Reading a nanobody interface one replacement at a time

The target is a UPF0033 domain-containing protein from Alphaproteobacteria, and the sequence shown may be just one domain of it. The site takes in a strand near its N-terminus, the loop that follows and one face of a helix.

Target sequence: MWNLDLTGLKCPLPTLKARKALNGAPAGKQVRILADDPMAAIDLPHFVAGSKHRLIESGRDGETLWFVIEAGGPPAPIDCPFDAVS

Starting nanobody: QVQLVESGGGSVQAGGSLRLSCAASGYLSDFIAVGWFRQAPGKEREGVAALILFDGMRYYADSVKGRFTVSLDNAKNTVYLQMNSLKPEDTALYYCAASDYYSEYWYNPELYDYWGQGTQVTVSA

Modelled complex:
């Protein structure tokens, strides 16, 4: 299990680091994430819902949000119909 | 299980350079962070540099910033510490460490579960 203590970080850093860690983790790796930025309560579940990752459980301990997420493997390759170099 | 082996230590005159290597027996991609630490006789172990593997961020102690560079060679499964413009106060036993734990306090040795045996660096005036 990986543990990410993202407390003390403010938007966009908690969600950015969580997304990078989850997308870089092997499929099936469980990742525990701690954050105290209130935006993480919205942004992180939203990111997981649109991904191959699975939210196993989440909650709050005082001002600290916690999440346990199972990585679903790296994202599909980006296929931009407009070509990113345009 | 995972073993870390440091190499590249030695003696050099002030102003010189050394490159330390940290080779892992397992895949470094299984970790969140690789850190370099040092300990001089009679002093506390201190964080020198760290590489966060999932986002590529690199951190340095103020005392070495601009002189030391941490890097990764994925193909060789090895992390390097390039040490330039060495000073006598850089003399210490240097350790490589790895962690499954990310925190902004990268310099805290309690975050690291896997440690090498250390390699001695000696800088003479």
């Amino acid at each position: 299990m990986w543990n990410l203590d993202l407390t003390g970080l403010k938007c966009p850093l908690p969600t950015l680091k969580a997304r990078k860690a989850l997308n870089g983790a092997p499929a099936g790796k469980q990742v525990r994430i701690l954050a105290d930025d209130p935006m993480a309560a919205i942004d992180l579940p939203h990111f997981v819902a649109g991904s191959k990752h699975r939210l196993i459980e989440s909650g709050r301990d005082g001002e600290t949000l916690w999440f346990v997420i199972e990585a679903g493997g790296p994202p599909a390759p980006i296929d931009c119909p407009f070509d990113a170099v345009s | 299980q995972v073993q870390l082996v440091e190499s590249g230590g030695g003696s050099v005159q002030a102003g010189g350079s050394l490159r330390l290597s940290c080779a892992a027996s397992g895949y470094l991609s299984d970790f969140i962070a690789v850190g370099w630490f040092r300990q001089a006789p009679g002093k506390e172990r201190e964080g020198v540099a760290a590489l966060i593997l999932f986002d590529g961020m690199r951190y340095y102690a103020d005392s070495v910033k601009g002189r030391f560079t941490v890097s990764l060679d994925n193909a060789k499964n090895t992390v390097y510490l390039q040490m330039n413009s060495l000073k006598p106060e850089d003399t210490a036993l240097y350790y490589c460490a790895a962690s499954d734990y990310y925190s902004e306090y990268w310099y805290n040795p309690e975050l690291y579960d896997y440690w090498g045996q250390g390699t001695q660096v000696t800088v003479s005036a």

Residues are numbered sequentially along each chain, not by an antibody scheme. On the target, the strand runs from W2 to D5, the loop from L6 to L9, and the helix presents K17, K20 and A21. The nanobody meets them with its loops CDR1, CDR2 and CDR3.

Every structure and binding effect here comes from computation, not from experiment. Each mutant carries one replacement in the nanobody and is compared with the parent sequence, meaning the best design up to that point.

What happens with I to R at position 32, where the CDR1 isoleucine rests against the target's W2? Predicted affinity falls steeply, and the mutant has no reliable placement on the target. A long, charged side chain is probably a poor substitute for a compact hydrocarbon beside this tryptophan.

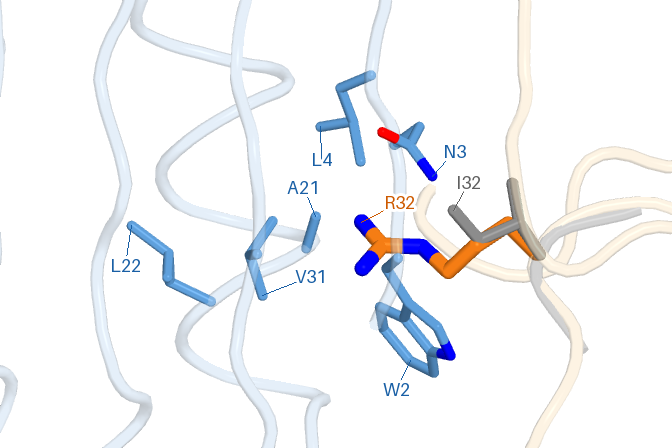
I to R at position 32, laid over the parent's pose near target W2, N3 and L4, with the old side chain gray, the new one orange and target residues blue. These views use one predicted model apiece and draw its polar contacts as dashes; the text follows the consensus of the predictions, so the two can differ.

In CDR3, Y101 lies against the target's N3 and D5, so how does Y to A at position 101 fare? The modelled interaction gets much weaker, leaving no trustworthy pose. A methyl group may offer too little to these polar strand residues.

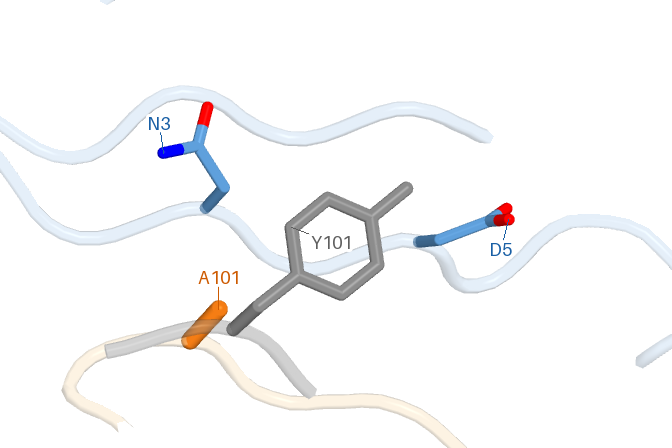
Y to A at position 101, laid over the parent's pose, with target N3 and D5.

Its neighbor Y102 forms backbone-to-backbone hydrogen bonds with the target's N3 and D5 and presses against L4, L6 and K17. What does Y to D at position 102 do? Computed binding drops sharply, and the arrangement of the complex becomes uncertain. Aspartate could in principle pair with a lysine, but it likely cannot cover the leucines as the ring does.

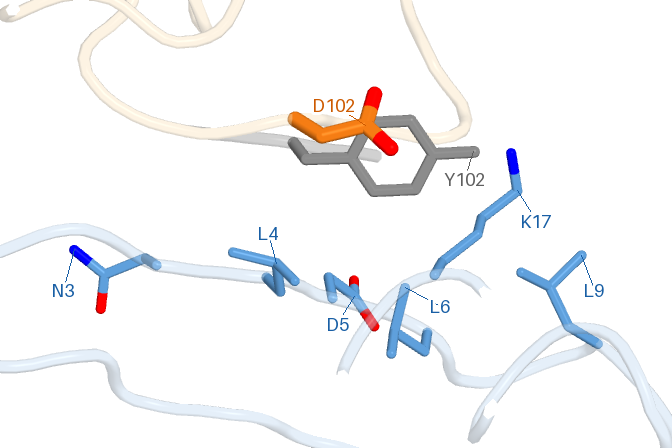
Y to D at position 102, laid over the parent's pose, with target N3 to L6, L9 and K17.

Back in CDR1, S29 only grazes the target's W2. What comes of S to K at position 29? Predicted affinity holds about steady, and the parent sequence stays. The lysine also just brushes W2, which suggests a peripheral position with room to spare.

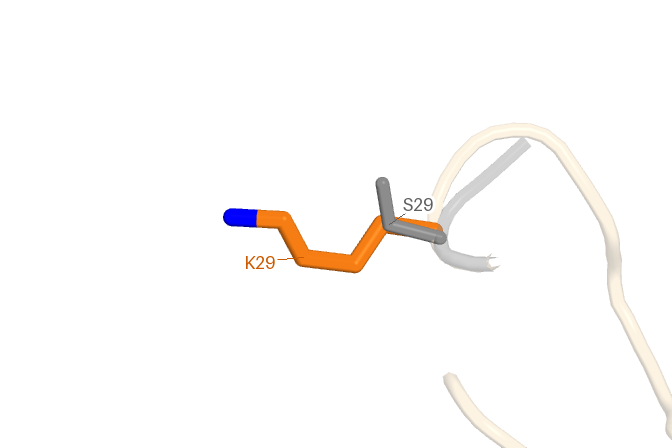
S to K at position 29, with no target residue close enough to draw.

How about Y to R at position 102, replacing the tyrosine that meets the target's strand, leucines and K17? This mutant is predicted to bind far worse and finds no dependable pose. With both charges faring badly, the loss of the broad ring seems the common problem, and arginine may also repel K17.

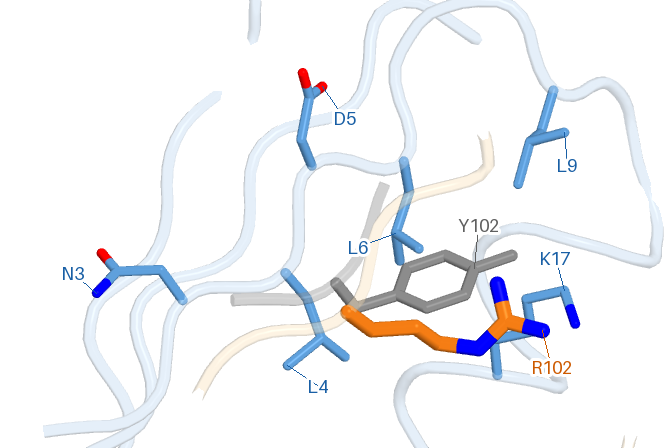
Y to R at position 102, laid over the parent's pose, with target L4, L6 and K17.

What follows from Y to G at position 101, which removes the side chain lying along the target's N3 and D5? The modelled interface deteriorates severely, and no clear binding geometry emerges. Like alanine, glycine gives those residues little to engage, and it may loosen CDR3 too.

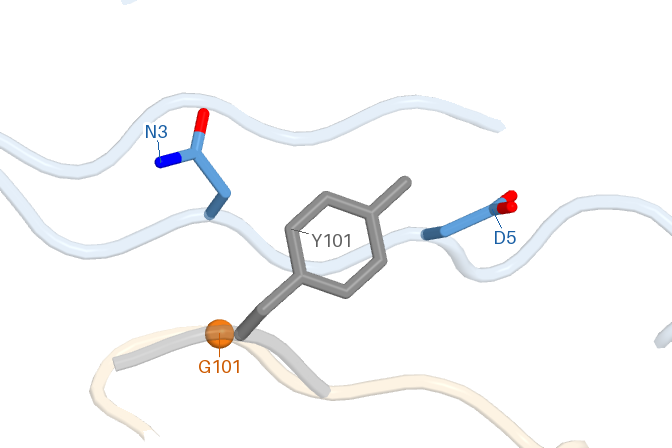
Y to G at position 101, laid over the parent's pose, with target N3 and D5.

Consider I to H at position 32: how does a ring compare with isoleucine against the target's W2? Computed binding goes down a long way, with no convincing placement. Histidine can stack on tryptophan, but its polarity and flat shape apparently do not suit this spot.

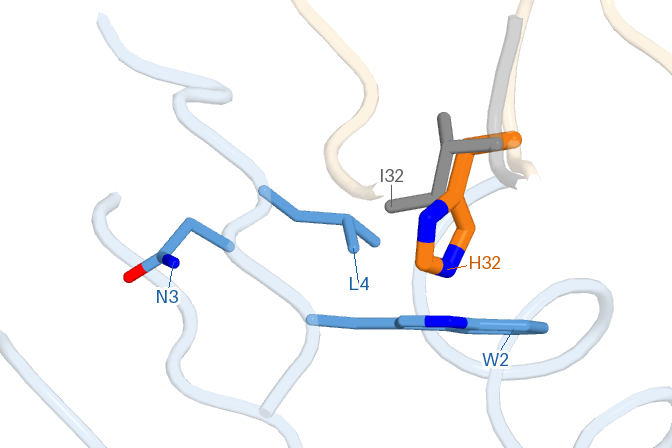
I to H at position 32, laid over the parent's pose, with target W2, N3 and L4.

D55 in CDR2 forms a salt bridge with the target's K17. What is the effect of D to N at position 55? Predicted affinity falls heavily, and the pose is no longer reliable. Asparagine keeps nearly the same shape without the charge, so the charge is probably what matters.

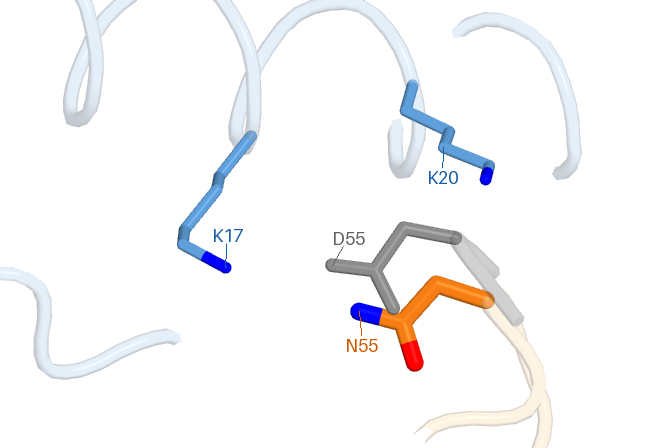
D to N at position 55, with target K17 and K20.

And D to G at position 55, which takes that same partner of K17 down to bare backbone? The modelled interaction again gets far weaker, without a settled pose. Both replacements remove the carboxylate, supporting the idea that the salt bridge helps anchor CDR2.

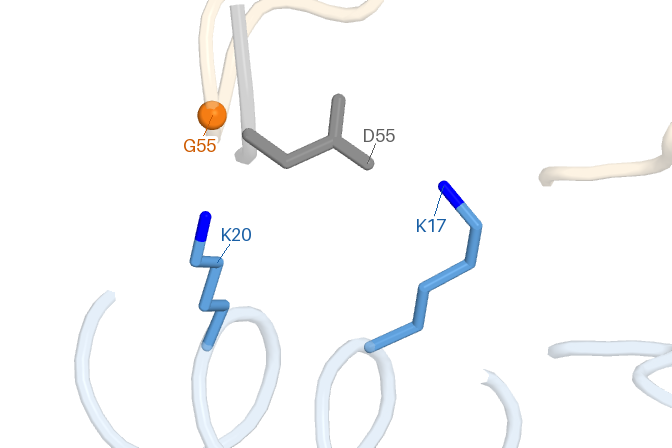
D to G at position 55, laid over the parent's pose, with target K17 and K20.

D100 in CDR3 hydrogen bonds to the target's N3, backbone to backbone. What does the charge reversal D to R at position 100 bring? Computed binding is essentially unchanged, so the replacement is not kept. The arginine preserves the backbone bond and leans on W2, while the nanobody's Y101 loses its contact with D5. Gain and loss may cancel, and a main-chain bond need not depend on side-chain charge.

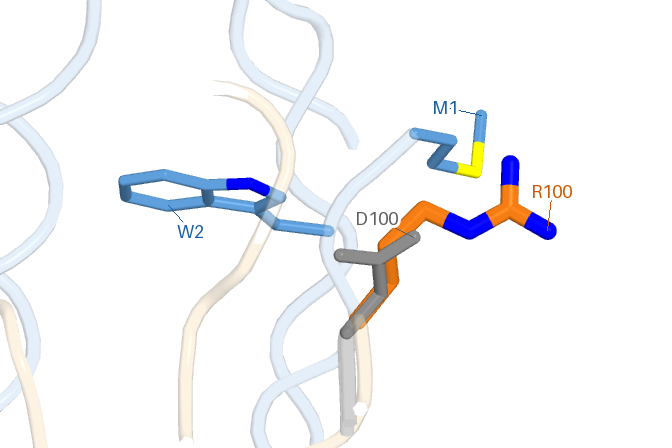
D to R at position 100, with target M1 and W2.

Where does Y to H at position 102 lead, with a different ring in place of the one against the target's L4, L6 and K17? The mutant is predicted to bind much worse, and its position on the target is unresolved. A smaller, more polar ring appears insufficient. All these replacements keep the backbone groups, so the tyrosine's bulk probably helps hold them in place.

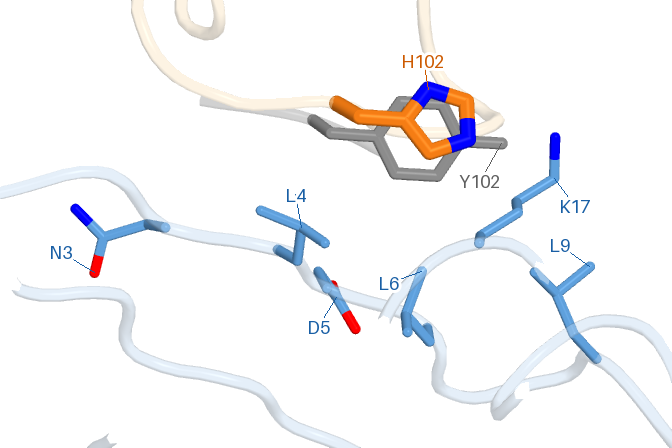
Y to H at position 102, laid over the parent's pose, with target L4, L6 and K17.

F54 in CDR2 sits on the target's helix, against K17, K20 and A21. How does F to D at position 54 turn out? The modelled interface deteriorates greatly, yielding no credible pose. Lysines have hydrocarbon stems as well as charged tips, and those stems, with A21, likely form a patch better suited to a ring than to an acid.

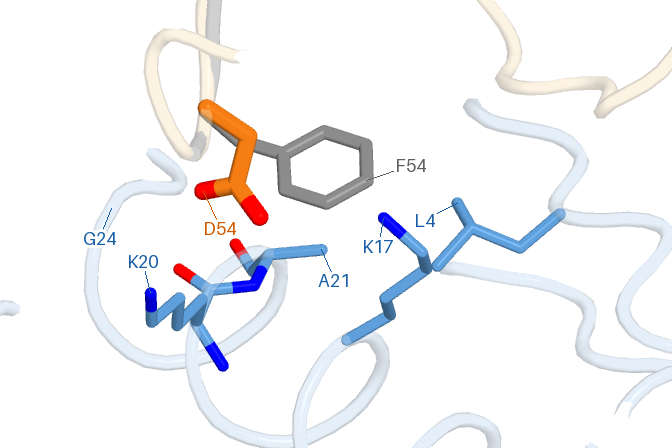
F to D at position 54, laid over the parent's pose, with target K17, K20 and A21.

Nearby, M57 makes only glancing contact with the target's K17. What changes with M to W at position 57? Predicted affinity stays about level, and the parent sequence is retained. The tryptophan makes no lasting contact with the target, so its extra surface seems to go unused.

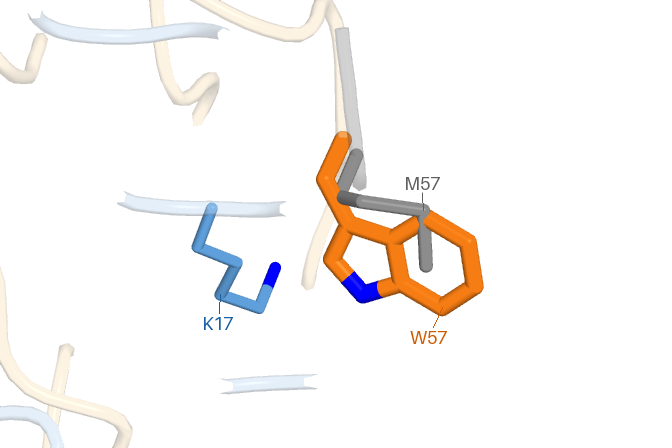
M to W at position 57, with target K17.

What about I to V at position 32, shortening the side chain that rests on the target's W2? The modelled interaction gets stronger, and this mutant becomes the parent sequence. Valine still lies against W2. It keeps the branched, nonpolar character that arginine and histidine lack, and its smaller size may fit more comfortably.

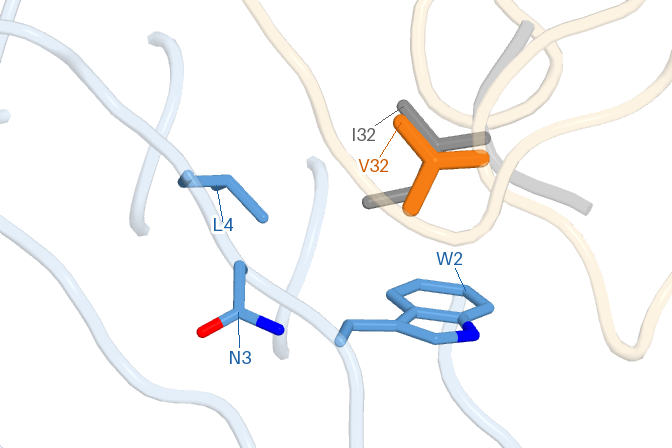
I to V at position 32, with target W2, N3 and L4.

D113 in CDR3 has no persistent contact with the target. How does the parent, now carrying V32, respond to D to Q at position 113? Computed binding goes up, and the replacement is carried forward. Glutamine makes no lasting contact either, so the contacts do not explain the gain. An effect on loop shape or overall charge is possible.

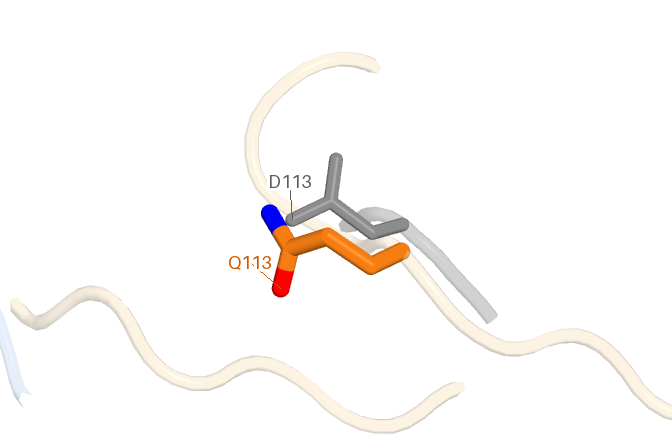
D to Q at position 113, with no target residue close enough to draw.

E104, also in CDR3, just skims the target's T7. What results from E to K at position 104? Predicted affinity rises, and K104 joins V32 and Q113 in the parent sequence. The lysine lightly touches the target's D5, T7 and G8. A positive charge may be more welcome than a negative one near D5, although no salt bridge appears.

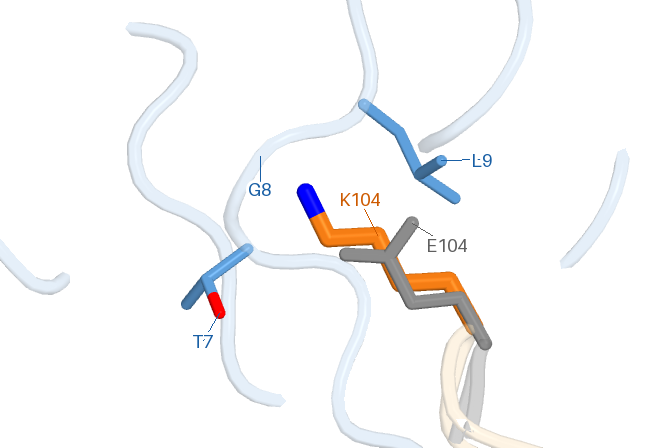
E to K at position 104, with target T7, G8 and L9.

In this parent, Y101 lies against the target's N3. What is the outcome of Y to N at position 101? The modelled interface improves, and the replacement is kept. The new asparagine hydrogen bonds to N3. The position therefore seems to need a side chain that engages N3, by packing or by hydrogen bonding, which alanine and glycine are ill equipped to do, though they were tried in an earlier parent.

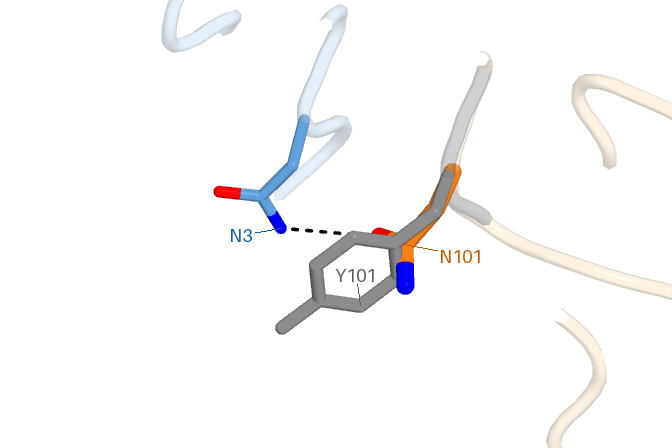
Y to N at position 101, with target N3.

That mutant is the best design overall. It combines V32, N101, K104 and Q113, has a confidently modelled interface and is predicted to bind far better than the starting nanobody.

Final nanobody: QVQLVESGGGSVQAGGSLRLSCAASGYLSDFVAVGWFRQAPGKEREGVAALILFDGMRYYADSVKGRFTVSLDNAKNTVYLQMNSLKPEDTALYYCAASDNYSKYWYNPELYQYWGQGTQVTVSA

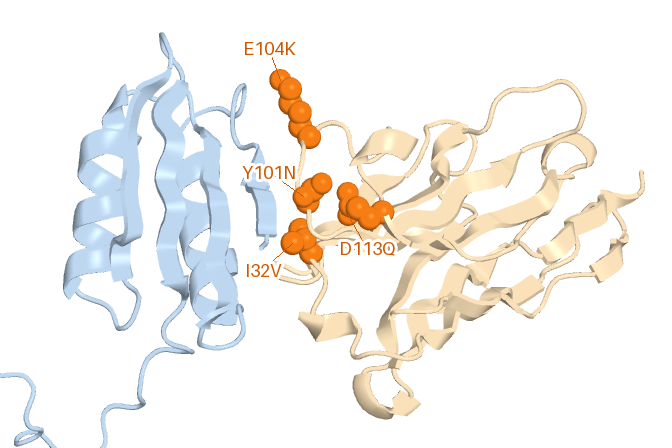
The whole final complex, with the target pale blue, the nanobody pale orange and side chains that differ from the start as orange spheres.

Along the target's strand, the predictions favor backbone hydrogen bonds from nanobody D30 to W2, from D100 to N3, and from Y102 to N3 and D5. They favor a small, branched, nonpolar side chain at nanobody position 32 against W2, which D100 also leans on in the final design. Asparagine at 101 suits N3, and tyrosine at 102 covers L4, L6 and K17. On the helix, they favor phenylalanine at 54 across K17, K20 and A21, with an acid at 55 to pair with K17. Lysine at 104 and glutamine at 113 also raise computed binding, for less certain reasons.

By the same predictions, a designer should avoid arginine or histidine at 32, alanine or glycine at 101, charged or small polar side chains at 102, an acid at 54 and loss of the charge at 55. The replacements tried at 29, 57 and 100 make little computed difference.